# Minibinder designs against a Virgisporangium anti-sigma factor antagonist

Target sequence: MTLSVSTRTADGCTVVTVAGDVDISTSPELRSVLAEVTGAGARAVVVDLTDVPFLDSTALGVLVGAYTALRTYGGRFALVNDHEGVLKVLRITALHDVLGVHPTLDKAIAAVTL

Starting binder: YREKLARLFELIAEFANDPDAPRDDAREGDRVFHRLVRADDDEDVDEEELERILDEAIDVFERLLERARRAAAQ

The predicted pose of the binder on its target:
Amino acid sequence: MTLSVSTRTADGCTVVTVAGDVDISTSPELRSVLAEVTGAGARAVVVDLTDVPFLDSTALGVLVGAYTALRTYGGRFALVNDHEGVLKVLRITALHDVLGVHPTLDKAIAAVTL
Amino acid sequence: YREKLARLFELIAEFANDPDAPRDDAREGDRVFHRLVRADDDEDVDEEELERILDEAIDVFERLLERARRAAAQ
């Protein structure tokens, strides 16, 4: 079971790219990376979930936690995902607009750099 | 219904970000969460049953969070 989480800077934005399965056993790794990014005071964060076709409740909670942390100091948060199953979960939970979900990385970066 | 959803997601976020939460407790939370998602997608499930499942999900996550807080206090 393998999760890959990497961080880079693009256009003044911190991009966290996730590859692999995000589930109960791997969500702590994602949480740790996002905590480090928010702890460093990043002002614009994009979580790129392009290759993640499924989110469980733990993964969703980790993402909400990162959004909440950014909000305490005025940081901006966005997600990238275009999988129908993930988008449906986000709409049912009323989080699609809250978390700033975009179909492409370029759109997500634009949303957090304004 | 929307108010209950907002409550559920506050609980989910608090639980997911608790470093002391046991893995077995996380599985219990995920099972009820996906039961809610499946029920919302099922045309045979009426609004009363859907709200009952949402109430159950809230109860489960409240219990899970209380257990995690007690463990952290010890």

All structures here are computed, and every effect on binding is a prediction drawn from them rather than a measurement.

## Around target G61 and V64

Design 1. With A13S, A16E, F33H and H34L, the binder is predicted to underperform its parent, the best design so far. It cannot be placed reliably on the target, so only the old contacts are known. In helix 1, A13 meets target V64, and A16 lies against target T58 and G61. In helix 2, F33 covers target S57, L60, V89 and T93, and H34 meets target F54 and D56. Polar groups at 13, 16 and 33 may be costly to bury, though no single mutation can be blamed.

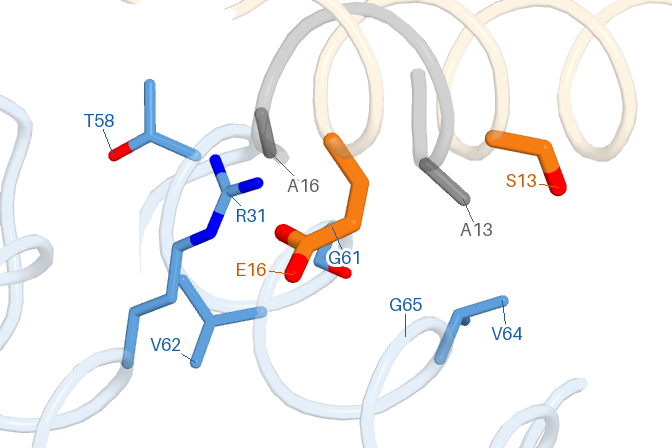
A16E and A13S near target R31, T58, G61 and V64, with old side chains in gray, new ones in orange and target residues in blue. Dashes in these pictures mark polar contacts in a single prediction; the description keeps to bonds found in a majority of the models.

Design 2. Modeling suggests that, upon F9W, H34Q and D40A, the binder gains affinity. F9 touches target L60, T93 and L95, whereas the larger W9 meets V64 and L95. Q34 only grazes the target's F54–D56 loop. A40 keeps the contact with target I92, and a methyl group plausibly suits that nonpolar neighbor better than a carboxylate. The credit cannot be divided, and all three mutations carry forward.

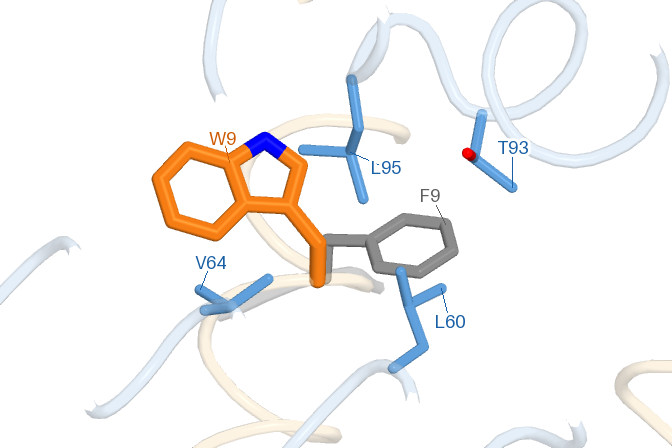
F9W among target L60, V64, T93 and L95.

Design 3. The N17G variant's affinity is estimated to be close to the parent's. N17 rests against target R31 and hydrogen-bonds to the backbone of target G61, while glycine only brushes R31. Binder A13 loses target G61, and binder W9 picks up target L60 and T93. The hydrogen bond seems dispensable, or these shifts offset its loss. The parent stays.

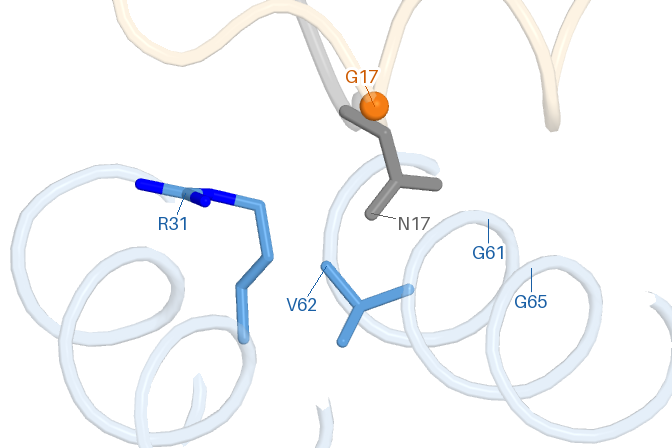
N17G beside target R31, G61, V62 and G65.

Design 4. As long as L5I, A13L and V37I are included, the binder is expected to trail the parent, and no dependable complex emerges. In the parent, L5 meets target T93, A13 meets target G61 and V64, and V37 meets target V89. The new side chains remain hydrophobic, so shape is the likelier problem, though its location is unresolved.

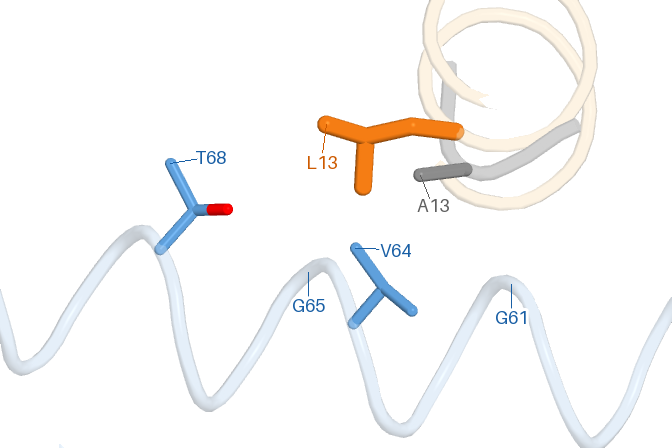
A13L facing target G61, V64, G65 and T68.

Design 5. Upon Y1M and F15L, the modeled affinity rises. Neither the N-terminal residue nor position 15 in helix 1 makes lasting contact with the target, before or after, so the contacts do not explain the gain. Both mutations are kept.

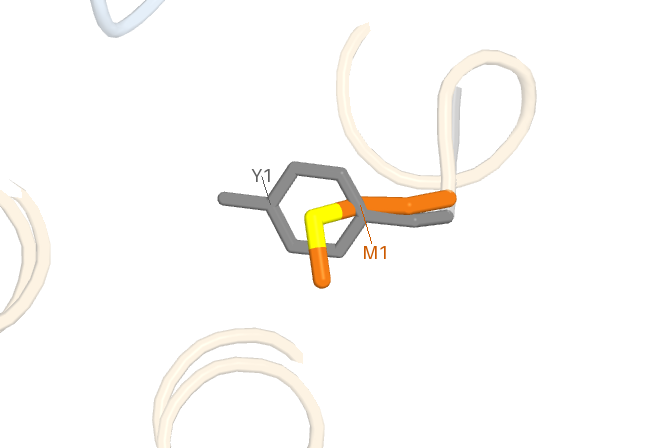
Y1M, with no target residue close enough to draw.

## Helix 2 beside target I24 and S57

Design 6. The D30G, V37I, F61I variant's affinity is estimated to be far below the parent's, with no reliable binding geometry. Binder D30 hydrogen-bonds to both the side chain and backbone of target S57, despite sitting near the like-charged target D56. Glycine cannot supply those side-chain bonds and tends to loosen helices. V37I alters a contact with target V89, and binder F61, in helix 3, only skims target S57. Losing D30 is a plausible but unproven cause.

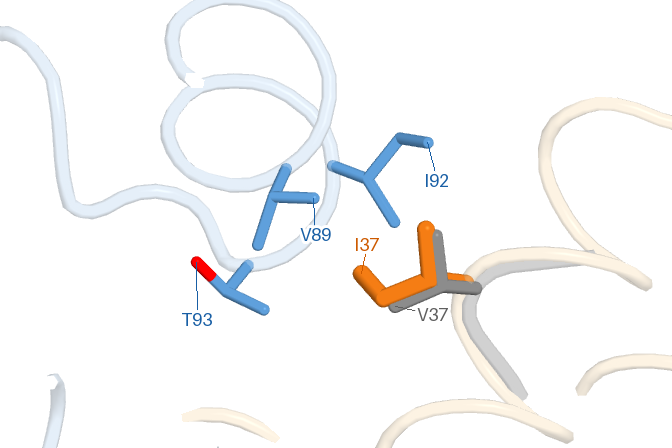
V37I laid onto the parent's pose, near target V89, I92 and T93.

Design 7. With A26L alone, the binder is predicted to outbind the parent. Both residues touch target I24, a hydrophobic loop residue, and leucine probably buries more of it. This gain belongs to one mutation, and L26 carries forward.

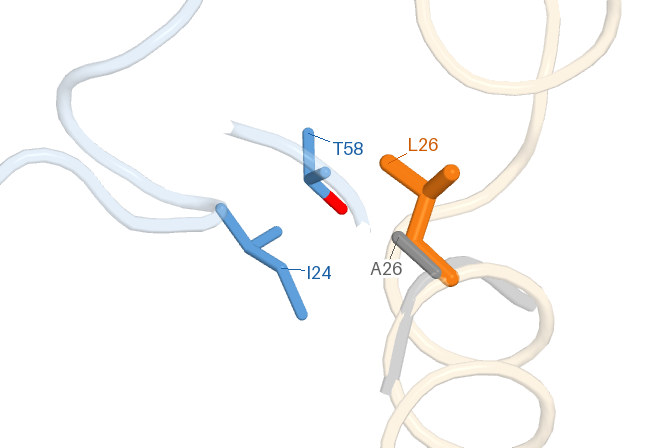
A26L beside target I24 and T58.

Design 8. Modeling suggests that L26M with V37S costs affinity. M26 still meets target I24, S37 grazes target V89 and I92 as valine does, and binder Q34 settles against target F54. No partner is lost, but flexible methionine may fit less snugly, or serine may suit its nonpolar surroundings poorly. The parent stays.

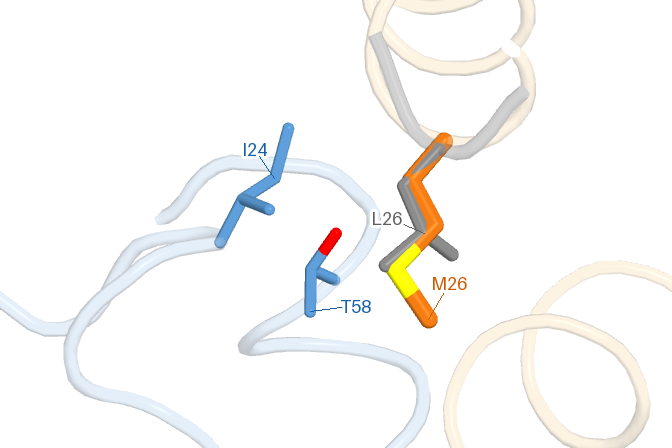
L26M beside target I24 and T58.

Design 9. The variant carrying D20R, L26W, D30N and Q34R is estimated to bind far more weakly than the parent. W26 extends from target I24 to S57 and T58, and N30 hydrogen-bonds to target D56, S57 and T58. R34 loses its light touch on the target, and loop position 20 stays out of contact. Meanwhile, binder L5 gains target A94, but A13, A16 and N17 lose target G61, T58 and R31, respectively. The bulky tryptophan may be nudging helix 1 away, so added local contacts need not help overall.

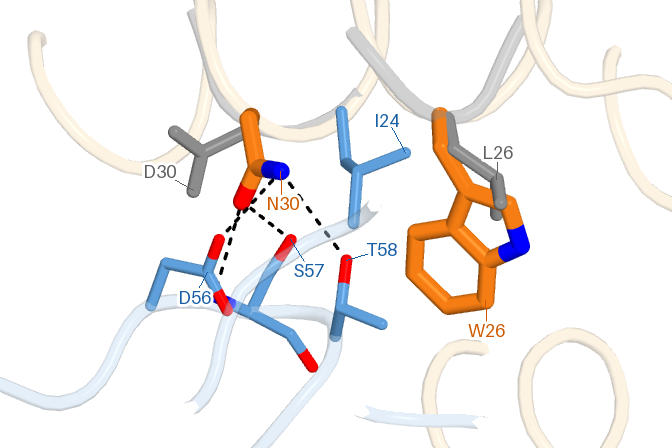
D30N and L26W near target I24, D56, S57 and T58.

Design 10. As long as N17Q, R23Y, L26F and F33L are included, the binder is expected to fall far short of the parent. Its placement is too uncertain to show new contacts. The mutations lengthen the amide near target R31, put rings where R23 and L26 meet target I24, and remove the ring spanning target L60 and V89. Crowding at one site and underfilling at another could both contribute.

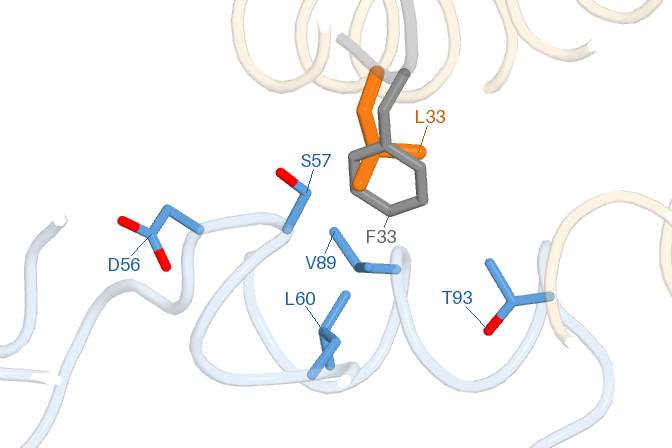
F33L among target D56, S57, L60, V89 and T93.

## Target S57, L60 and their neighbors

Design 11. Upon I12M and L36F, the binder is predicted to gain affinity. I12 touches target S57, while the longer, unbranched M12 also reaches target L60. L36 has no stable partner, but F36 reaches target I92. Binder D30 also nestles against target S57. Either new hydrophobic contact could account for the gain, and both mutations are kept.

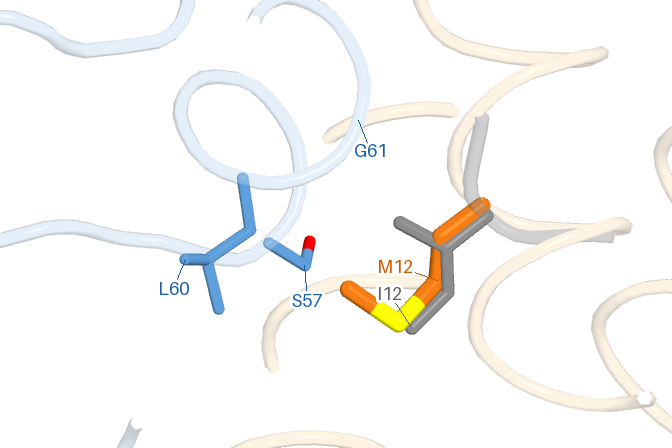
I12M beside target S57, L60 and G61.

Design 12. The R23I, L26H variant's affinity is estimated to be lower than the parent's. Both positions still touch target I24, so the contacts give no clear explanation. Polar histidine may match isoleucine less well than leucine does, and β-branched I23 may favor the helix less than arginine.

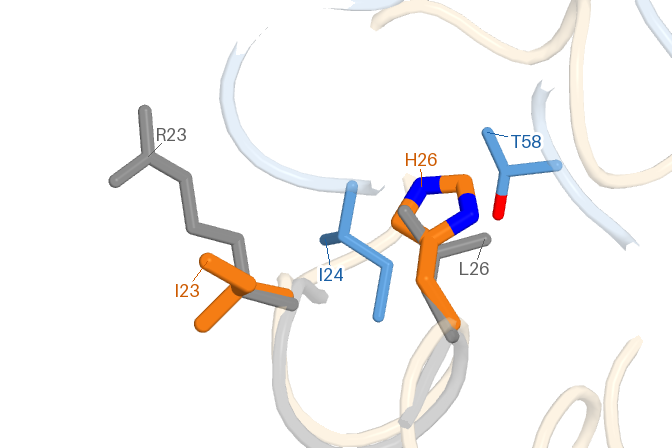
L26H and R23I near target I24 and T58.

Design 13. With R2I, M12S, F33L and D41Q, the binder is predicted to underperform the parent by a wide margin. L33 retains target S57 but loses L60, V89 and T93. S12 hydrogen-bonds to the backbone of target S57 but no longer reaches L60. Q41 touches target K88 and I92 but cannot form the salt bridge that D41 makes with K88. Position 2 still only brushes target A94. New contacts from binder W9 to target L60 and T93 apparently cannot offset the lost hydrophobic coverage and charge pair.

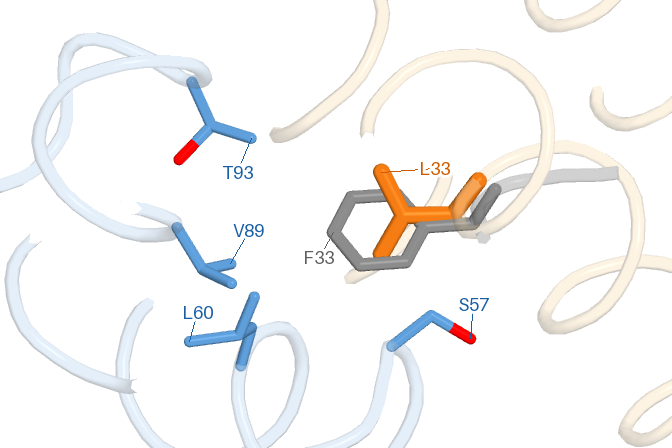
F33L facing target S57, L60, V89 and T93.

Design 14. Modeling suggests that, upon A13H, N17Q and D30Y, the binder loses much of its affinity, and no trustworthy complex is found. Rings replace the methyl facing target G61 and V64 and the carboxylate bonded to target S57, while Q17 changes the reach toward G61. Tyrosine probably cannot reproduce aspartate's short-range hydrogen bonds, though its effect is not isolated.

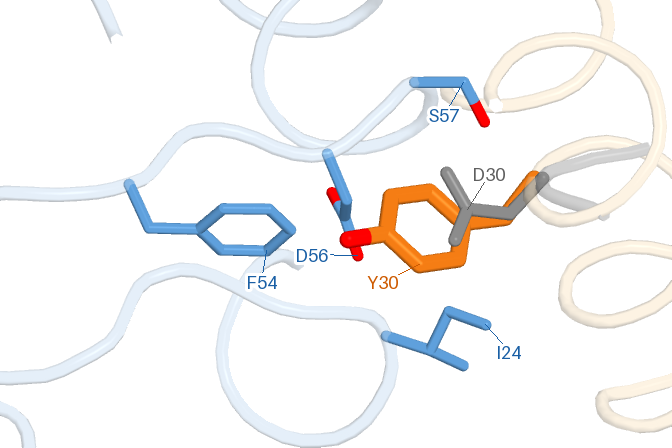
D30Y laid onto the parent's pose, near target I24, F54, D56 and S57.

## Helix 1 and the periphery

Design 15. The A13K, A16P variant's affinity is estimated to be near the parent's. K13 meets target V64 and G65 instead of G61 and V64, so a long, flexible residue can fit here. P16 gives up target R31, T58 and G61, and binder N17 loses its hydrogen bond. Binder L15 now reaches target T58, and binder W9 trades target V64 for A94 and a backbone hydrogen bond to T93. These shifts may roughly cancel. The parent stays.

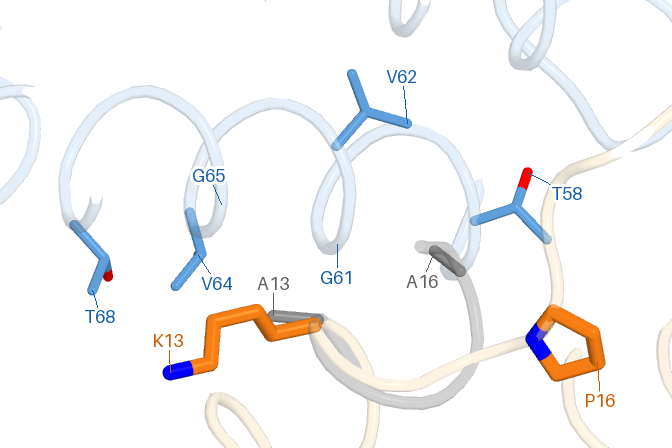
A13K and A16P near target T58, G61, V64 and G65.

Design 16. With E47D, the binder is expected to track the parent closely. This helix 3 position keeps its charge and stays clear of the target. The mutation is not retained.

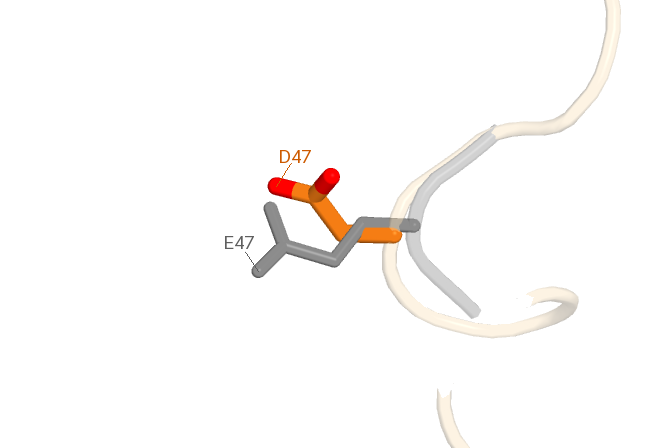
E47D, with no target residue close enough to draw.

Design 17. Modeling suggests that, upon N17G, D20F, L50A and D59E, affinity improves. G17 again gives up the hydrogen bond to target G61 and only grazes R31, while the other mutated positions stay off the target. Binder W9 gains target A94 and a backbone hydrogen bond to T93, and binder D30 sits less closely against target S57. N17G alone made little difference in an earlier parent, so the source of the gain is unclear. All four mutations carry forward.

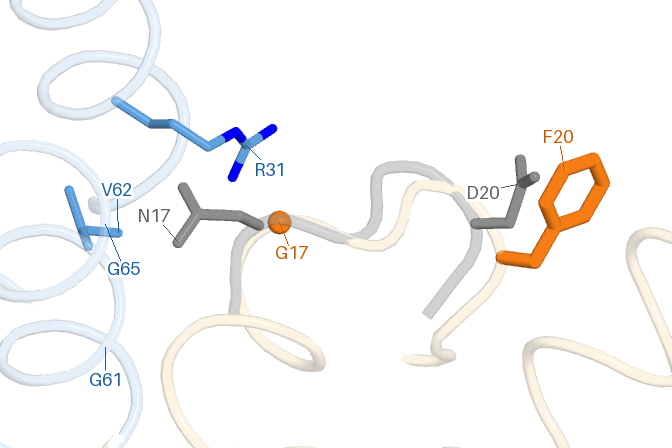
N17G and D20F, with target R31, G61, V62 and G65.

Design 18. The W9A, P22S, E43P variant's affinity is estimated to be higher than the parent's. A9 keeps target V64 and L95 but gives up A94, V98 and the hydrogen bond to T93. Binder L5 gains target A94, while M12 loses target L60 and D30 eases off target D56. Loop positions 22 and 43 remain out of contact. The contacts do not readily explain the gain, but a large ring at 9 appears unnecessary. All three mutations are kept.

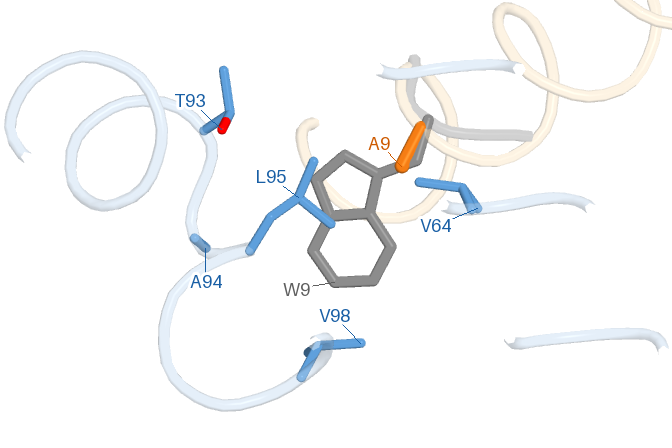
W9A among target V64, T93, A94, L95 and V98.

## What this target wants from a binder

Design 18 is the best overall, with a confidently modeled interface and a predicted affinity far above that of the starting binder.

Final binder: MREKLARLAELMAELAGDPFASRDDLREGDRVFQRFVRAADDPDVDEEEAERILDEAIEVFERLLERARRAAAQ

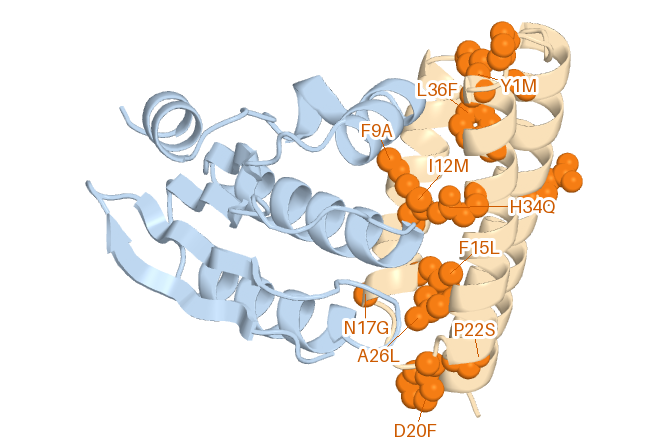
The whole final complex, with the target in pale blue, the binder in pale orange and side chains that differ from the start as orange spheres.

The predictions favor a mostly hydrophobic face built from two helices. On helix 2, they favor aromatic F33 over target L60, V89 and T93, leucine at 26 against target I24, and nonpolar F36 and A40 against target I92. R23 and R27 also flank target I24. Among polar contacts, the best designs keep D30 hydrogen-bonded to target S57 and D41 paired with target K88.

On helix 1, the favored arrangement places L5 by target T93 and A94, M12 by target S57, and alanines at 9, 13 and 16 along target L95, V64, G61 and T58. These alanines are not strict requirements, since W9, K13 and P16 are all accommodated in the models, and the hydrogen bond from N17 is optional.

The predictions argue against replacing D30, shrinking F33 or making it polar, and putting a ring at 26. Each of these was tried only alongside other mutations, so the cautions are inferences. The one gain traced to a single mutation is leucine at 26, against target I24.